A nanobody against a helical patch of shikimate kinase

The surface this nanobody covered on an alphaproteobacterial shikimate kinase was made of helices and a short connecting loop. It offered a hydrophobic patch of leucine, isoleucine, valine and tyrosine side chains, with acidic and basic residues around the rim. All structures and binding effects here were computed rather than measured, so they may be mistaken.

Target sequence: MCFMEAKPLANQDEMADHLINKMTRNIVLVGHMGSGKTNVGRLLAQKLELNFVDSDKVIEDVAGISIVDIFDLYGEDEFRKLELREIATLLDQRPFQIISVGGGAFVQPDCHKIIKEKGLSIWLQAAPETLVSRMSNFSSRPLLKDKDPLTVLKQLSKKRDPYFEKADLIVNTDRLELTDSTQKVMDSLDHFINQQTGSPS

Starting nanobody: DVQLVESGGGLVQPGGSLRLSCAASESIAGVKALAWYRQGPGEQRELVAVILQSLFAMYADSVKGRFTISRDNAKNMVYLLMSNLRPEDTAVYYCNRQGRDPWGQGTQVTVSS

Structure prediction before any mutation:
């Protein structure tokens, strides 16, 4: 019975147009490495006709070196200062855009504050086992270098999830492919925005 | 290619200060990153500090809190203000575009009592 009442693809386009017209803030994707922030962010941006920006790539572009090299040469504290500056710059740009931030960014007090003030934060939540299964390059991630990824992600989850839980929206992506994860994000956004229209200022 | 010429080195006592200068042959306004490196006797050349086009600066741990990098795009200059100098800061200092050939001759800094 799969196609007896098939919905046209135009329903997704109609939802996207609705969301675009009501968007009042940047969308900021938060979550662990391997959560799909980049892939979901790109597809979401395509559907909403917005720019997508990965803050880690911006950091590497402005620094002229990789994040691993920034850690090795200058240390984590210097990286976190640059990260804050670049995320703040992205949040001030117009028109509003979809921003993916690194797995440690939302945990940093100053980054957490500006993301909560200037963006709509969405945690792409997944279990550590799911995160490991989605990752393809462990050596590009400073925290995973020469370590067991599942053990590291379990430890990071215990440490960081209390901060991710403070995101405006939480979307669990376990057992979902990219298109279903993205649709679930769009559904969550639509629900959130409709609740806003019922609220007093 | 941008030529970078270092100057301002010298002999200084421990705890002293010194300001290094780096003169560029062409505009540096569009250069993403400019850095100071140093090479001590028998050592590999190591990064000291970098200044980005945005004027954001980063420092190696060994010099953090003691050194300040700056750039003046209008004068095509990069500076390194070194304070509270230590004998281990003795080196030839180089200004460069993040390790790109060619390197200048550098400027010698010697910290000795």
């Amino acid at each position: 019975m799969c196609f007896m009442e098939a919905k046209p693809l135009a329903n997704q386009d109609e939802m996207a147009d609705h969301l675009i017209n009501k968007m009042t803030r940047n969308i900021v994707l938060v979550g662990h490495m391997g959560s799909g922030k980049t892939n979901v962010g790109r597809l979401l941006a395509q559907k909403l006709e917005l720019n997508f920006v990965d803050s880690d790539k911006v950091i590497e572009d402005v620094a002229g070196i990789s994040i691993v090299d920034i850690f090795d040469l200058y240390g984590e504290d210097e990286f976190r200062k640059l990260e804050l500056r670049e995320i703040a710059t992205l949040l001030d740009q117009r028109p509003f855009q979809i921003i993916s931030v690194g797995g440690g960014a939302f945990v940093q007090p100053d980054c957490h504050k500006i993301i909560k003030e200037k963006g709509l934060s969405i945690w792409l939540q997944a279990a550590p086992e799911t995160l490991v299964s989605r990752m393809s390059n462990f050596s590009s991630r400073p925290l995973l270098k020469d370590k067991d990824p599942l053990t590291v992600l379990k430890q990071l989850s215990k440490k960081r999830d209390p901060y991710f839980e403070k995101a405006d929206l939480i979307v669990n992506t376990d057992r979902l492919e990219l298109t279903d994860s993205t649709q679930k994000v769009m559904d969550s956004l639509d629900h959130f925005i409709n609740q806003q229209t019922g609220s007093p200022s | 290619d941008v030529q970078l010429v270092e100057s301002g080195g010298g002999l200084v006592q421990p705890g002293g200060s010194l300001r290094l200068s780096c003169a560029a042959s062409e505009s540096i306004a569009g250069v993403k990153a400019l850095a100071w490196y140093r090479q001590g006797p028998g050592e590999q050349r190591e990064l000291v500090a970098v200044i980005l086009q945005s004027l954001f600066a980063m420092y190696a741990d060994s010099v953090k809190g003691r050194f300040t990098i700056s750039r003046d795009n209008a004068k095509n200059m990069v500076y390194l203000l070194m304070s509270n100098l230590r004998p281990e800061d003795t080196a030839v200092y180089y200004c460069n575009r993040q390790g790109r050939d060619p390197w200048g001759q550098g400027t010698q800094v010697t910290v000795s009592s």

Numbering runs sequentially along each chain, not by an antibody scheme. At the start, the binder's CDR2 laid L52 against target V62, A63 and L82, with V50, F56 and M58 covering neighboring parts of the patch. Framework L47 rested on target L73 and Y74, while binder K32 and K64 formed salt bridges with target D61 and E78, respectively. Each variant was built on, and compared with, the best design so far, called the baseline.

The first variant was L55G + R100G, in the binder's CDR2 and CDR3, where neither residue had a steady contact with the target. The calculation favored it, and it became the baseline. The glycines made no steady contacts either, but binder Q98 gained packing against target I65. Glycine may have let the loops settle differently, though neither swap could be credited alone.

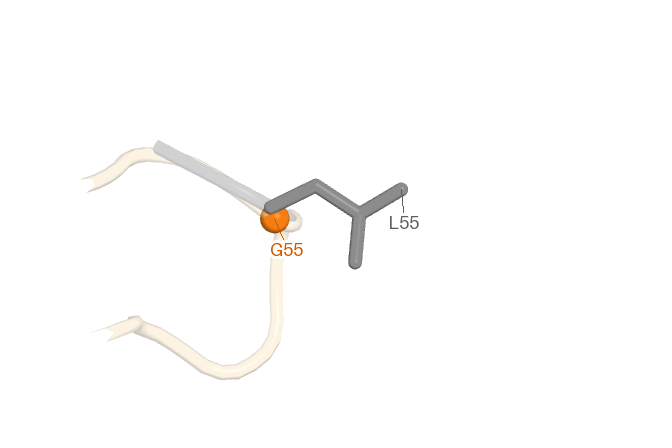
L55G with no target residue near enough to draw; in the close-ups, old side chains are gray, new ones orange and target residues blue. In every panel, a dashed line is a polar contact in that particular model; the text goes by what most predictions agree on, which may be fewer bonds.

M58F + Y59R changed adjacent CDR2 residues. Binder M58 had nestled against target Y74, E78 and L82, whereas Y59 only grazed Y74 and E78. This pair was computed to be strongly unfavorable, and no reliable pose emerged. A rigid ring may not have fitted where flexible methionine did, although the new arginine could also have been responsible.

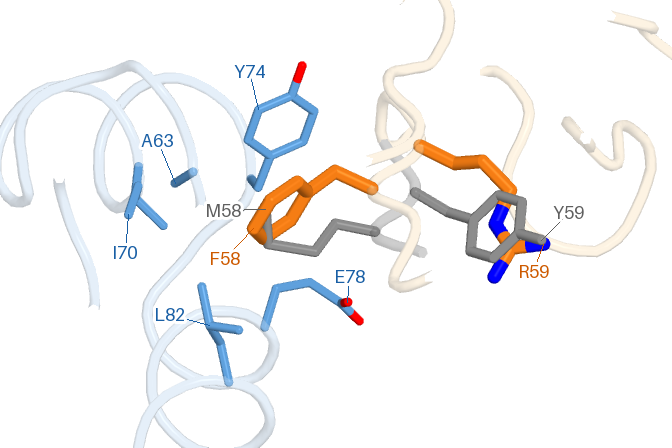
M58F + Y59R beside target Y74, E78 and L82.

In F56I + Y59D, the binder gave up the same tyrosine and a CDR2 phenylalanine that had lain against target K81, L82 and R85. The calculation strongly disfavored the variant and could not place it with confidence. Isoleucine probably covered less of the long lysine and arginine side chains than a flat ring, and aspartate may have been repelled by target E78.

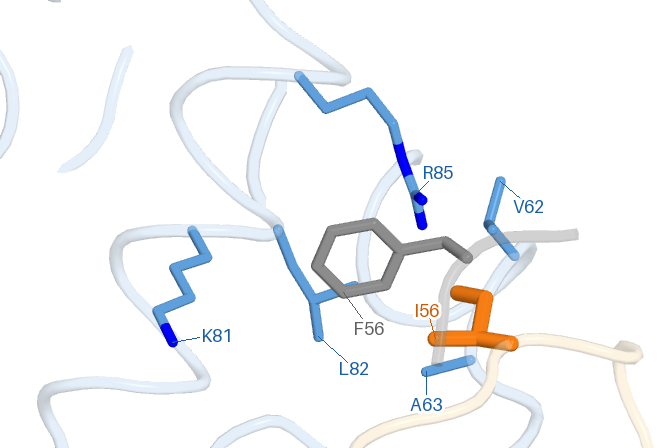
F56I beside target K81, L82 and R85.

V50G + A57I also lay in CDR2, where binder V50 had pressed on target Y74 and A57 had brushed E78. The result was computed to be very unfavorable, with no dependable binding arrangement. Removing the valine side chain could have left a gap beside the tyrosine, while isoleucine added bulk between binder F56 and M58.

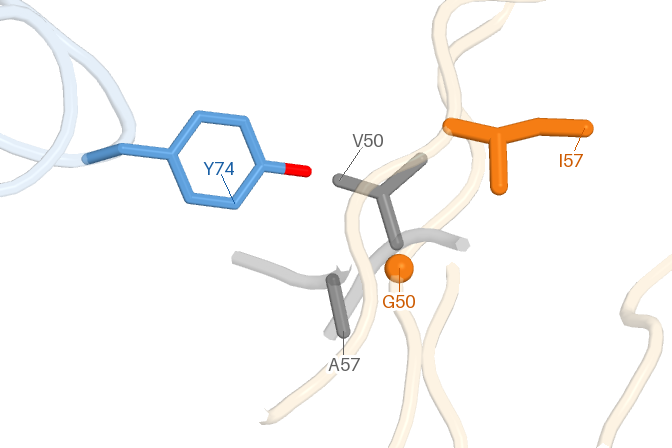
V50G + A57I with target Y74.

K32R + Y59L replaced the CDR1 lysine that paired with target D61, along with the binder's lightly touching Y59. It was disfavored by the calculation. R32 hydrogen-bonded to the backbone of target D61 and leaned on V62, but the salt bridge was gone, and L59 still only skimmed target Y74 and E78. Keeping the positive charge had not kept the ion pair, which may explain part of the loss.

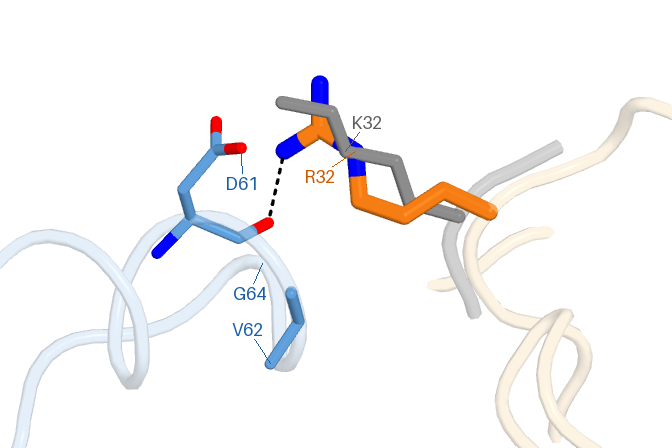
K32R near target D61, V62 and G64.

Next came A33W + Y59P. Binder A33, in CDR1, had made only slight contact with target A63, as Y59 had with target Y74 and E78. The combination was computed to be highly unfavorable, and its placement was uncertain. Tryptophan may have been too large to sit beside the target's loop, and proline could have disturbed the binder's strand by removing a backbone NH.

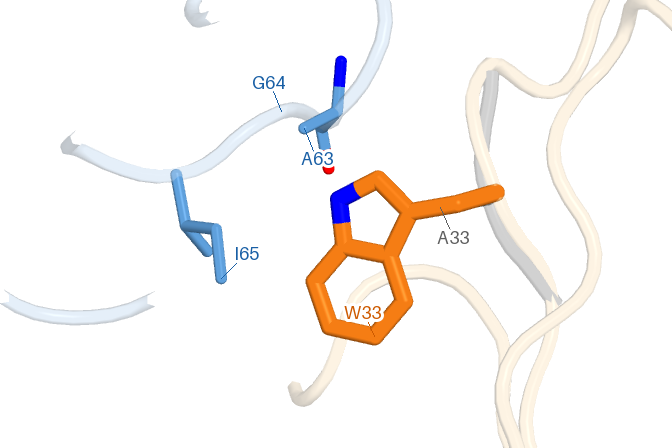
A33W, overlaid on the baseline's pose, near target A63, G64 and I65.

A33L + V50H changed the binder's alanine beside target A63 and its valine against target Y74. The calculation disfavored this by a wide margin and gave no trustworthy complex. Both swaps added volume, and histidine also put polar atoms into a hydrophobic contact, so crowding or poorly satisfied polar groups were plausible causes.

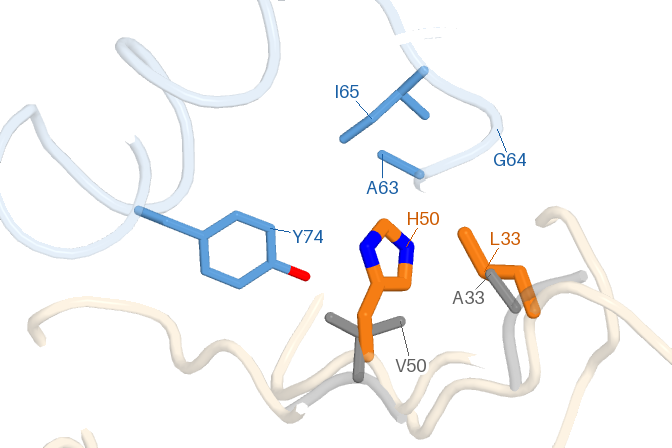
V50H + A33L with target A63, G64, I65 and Y74.

With A33G + Y59L, both binder positions were ones that had scarcely met the target, at A63 and at Y74 and E78, respectively. This variant was computed to be unfavorable. G33 had no steady contact, and L59 remained marginal. Y59L had now appeared in two disfavored variants, so the tyrosine may have helped support the binder itself, but the contacts did not settle this.

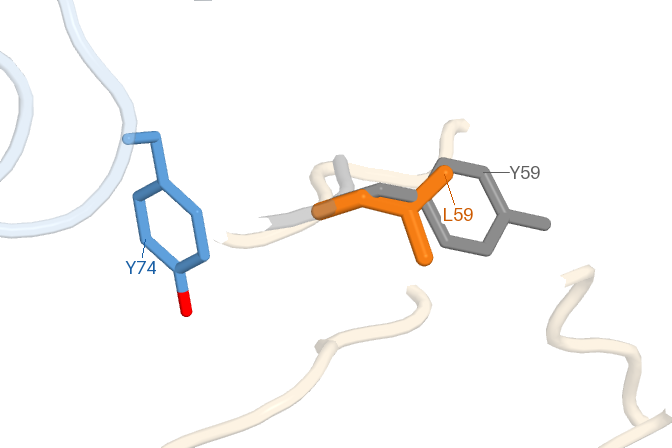
Y59L near target Y74.

F56I + Q98E involved both sides of the site. Binder F56 had covered target K81, L82 and R85, while Q98, in CDR3, had hydrogen-bonded to target Y74 and the A63 backbone and packed against I65. The pair was heavily disfavored by the calculation, leaving no credible pose to inspect. Besides the loss of the ring, glutamate lacked glutamine's side-chain hydrogen-bond donor and may have put a charge against a hydrophobic surface.

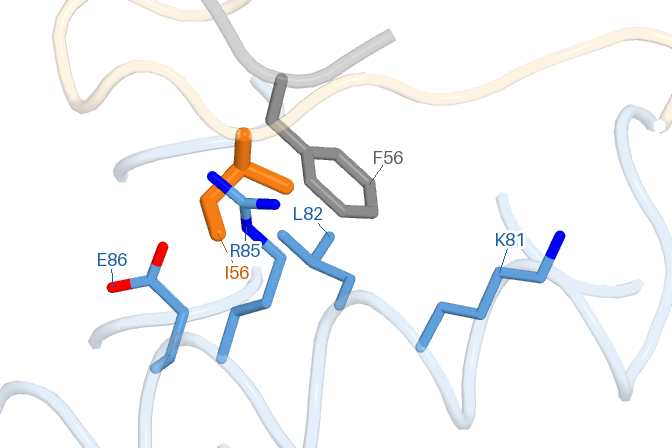
F56I with target K81, L82, R85 and E86.

V31I + D101G altered the binder's CDR1 and CDR3 at positions with no lasting target contact. It was computed to be favorable and became the baseline, carrying L55G + R100G with it. Neither new residue engaged the target steadily, so contacts did not explain the gain. Better packing within CDR1, a freer CDR3 or the removal of a negative charge were all possible.

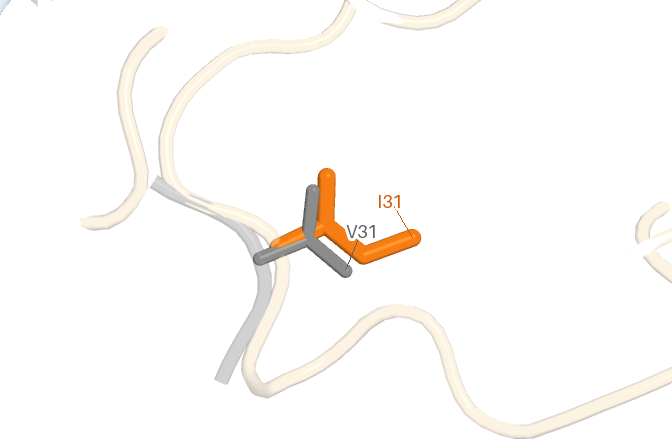
V31I, with no target residue close enough to be shown.

V50I + Y59W enlarged two CDR2 residues, the valine that sat on target Y74 and the tyrosine that grazed Y74 and E78. The calculation came out strongly against it, with no confident placement. Isoleucine added just one carbon, so the space at binder position 50 may have been tight, but the tryptophan could equally have caused the trouble.

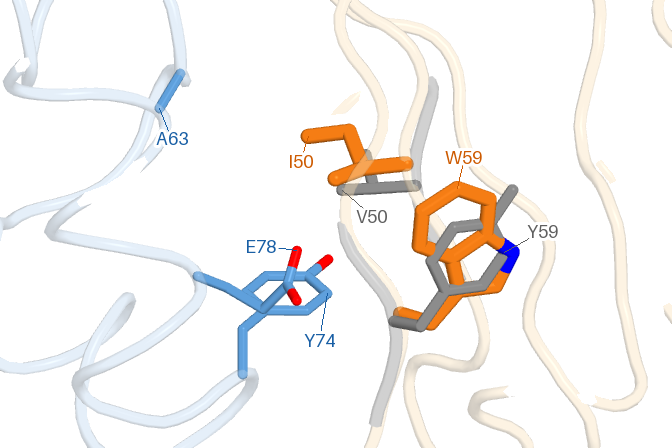
V50I + Y59W near target A63, Y74 and E78.

In F56L + M58V, the binder residues replaced had shared target L82, with F56 also reaching K81 and R85, and M58 reaching Y74 and E78. These swaps were computed to be very unfavorable, and the pose was unresolved. Both replacements were hydrophobic but smaller, suggesting that reach and shape mattered as well as a nonpolar surface.

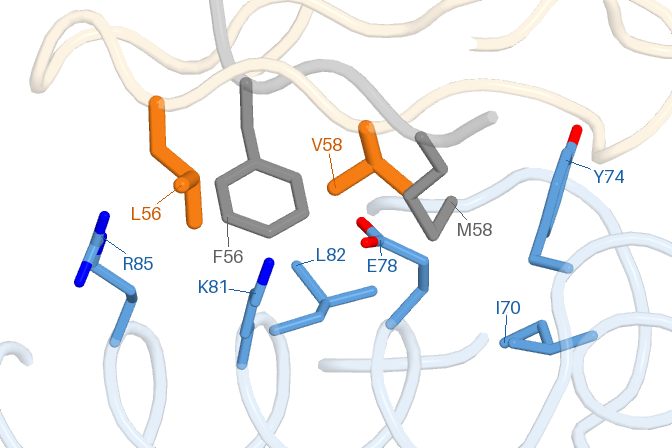
M58V + F56L with target Y74, E78, K81, L82 and R85.

S54W + M58I paired a CDR2 serine, by then only just touching target R85, with the binder methionine against target Y74, E78 and L82. The variant was strongly disfavored by the calculation and yielded no reliable complex. Branched isoleucine may have been unable to follow methionine's path between those side chains, and tryptophan may have crowded the CDR2 turn.

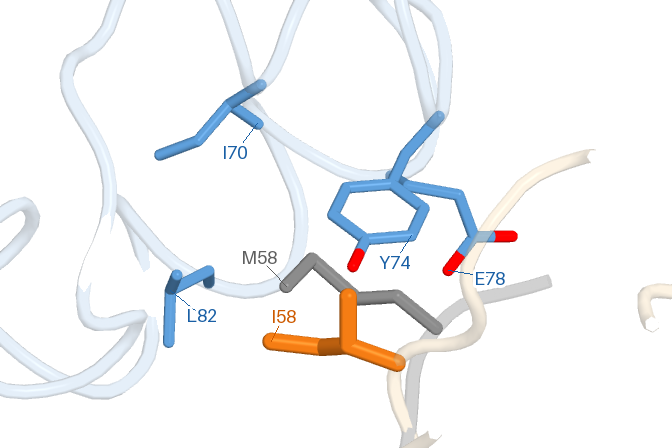
M58I among target I70, Y74, E78 and L82.

A33G + Q98N shortened the binder's alanine near target A63 and the glutamine that contacted target A63, I65 and Y74. It was computed to be markedly unfavorable. N98 kept the hydrogen bonds to A63 and Y74 but lost the packing on I65, and G33 had no steady contact. Binder K64 also lost a hydrogen bond to the backbone of target Y74. Glutamine's extra methylene may therefore have mattered, although A33G clouded the attribution.

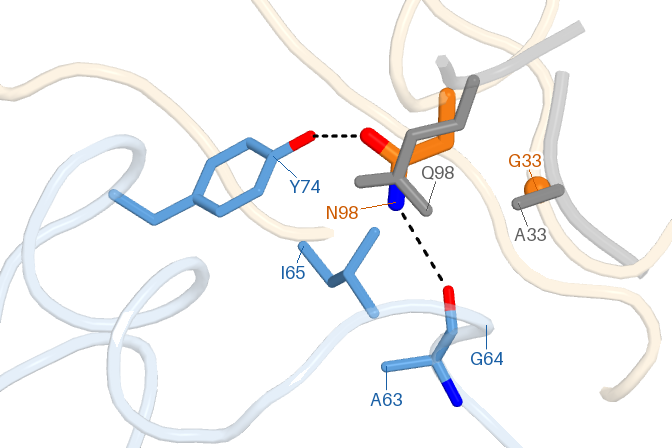
Q98N + A33G beside target A63, G64, I65 and Y74.

S54R + F56Y changed the binder's serine at the edge of target R85 and its ring over target K81, L82 and R85. The calculation disfavored it sharply. Y56 kept that packing and added a hydrogen bond to the backbone of target L82. R54 formed a salt bridge with target E86 but sat close to the positive R85, and binder M58 lost its packing on target E78. Repulsion and disturbed packing may have outweighed the new polar contacts.

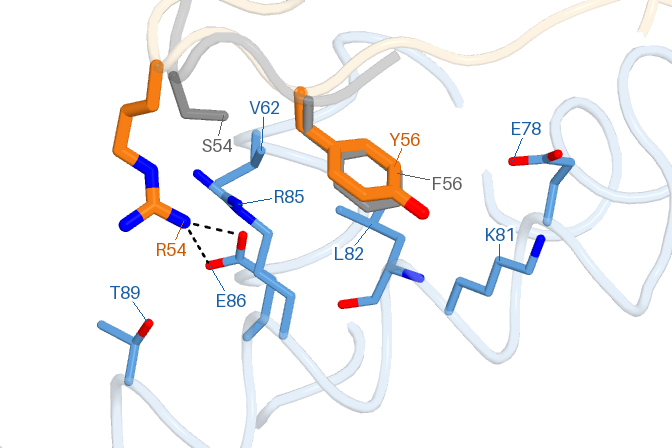
F56Y + S54R near target E78, K81, L82, R85 and E86.

V50L + F56L put leucine in place of the binder's valine on target Y74 and its phenylalanine on target K81, L82 and R85. This was computed to be strongly unfavorable, with no convincing pose. Leucine may have been the wrong shape at position 50 and too small at 56.

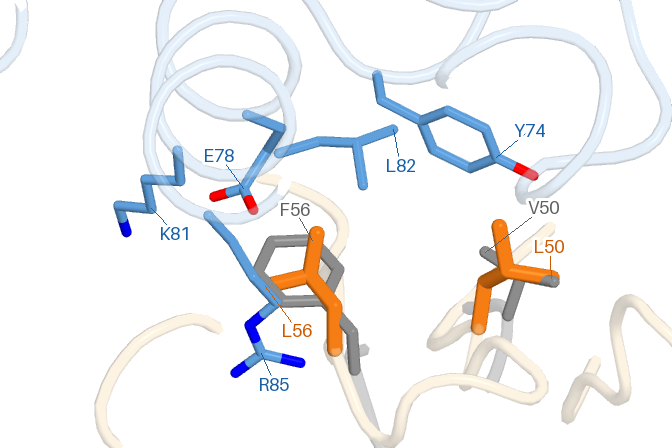
F56L + V50L with target Y74, E78, K81, L82 and R85.

The best design overall was L55G + R100G + V31I + D101G, which was strongly favored over the start and had a confidently predicted interface.

Final nanobody: DVQLVESGGGLVQPGGSLRLSCAASESIAGIKALAWYRQGPGEQRELVAVILQSGFAMYADSVKGRFTISRDNAKNMVYLLMSNLRPEDTAVYYCNRQGGGPWGQGTQVTVSS

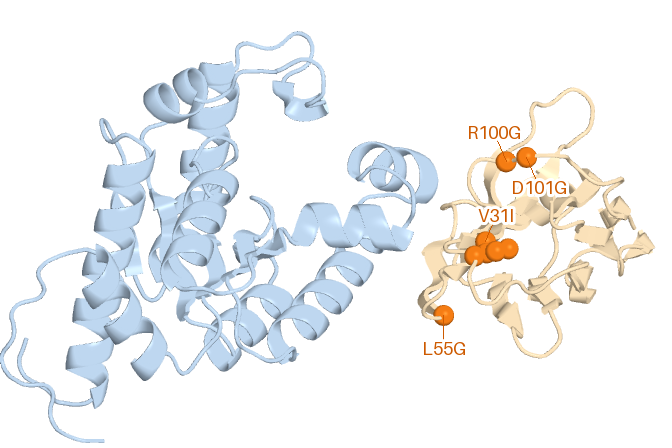
The whole final complex, with the target pale blue, the binder pale orange and side chains that differ from the start as orange spheres.

For this target, the predictions favored a closely fitted hydrophobic center on the binder: compact V50 on target Y74, aromatic F56 across target K81, L82 and R85, and flexible M58 against target Y74, E78 and L82. They also favored keeping binder K32 for its salt bridge to target D61, and Q98 as an amide long enough to hydrogen-bond while reaching target I65. Binder L47 and L52 supplied more hydrophobic packing and K64 paired with target E78, but these were never varied.

The predictions argued against resizing the central side chains, replacing binder A33 or Y59 despite their slight contacts, and placing positive charge beside target R85. Because swaps always came in pairs, each preference remains an inference. The computed gains came from loop positions without steady target contacts, with the existing interface side chains left intact.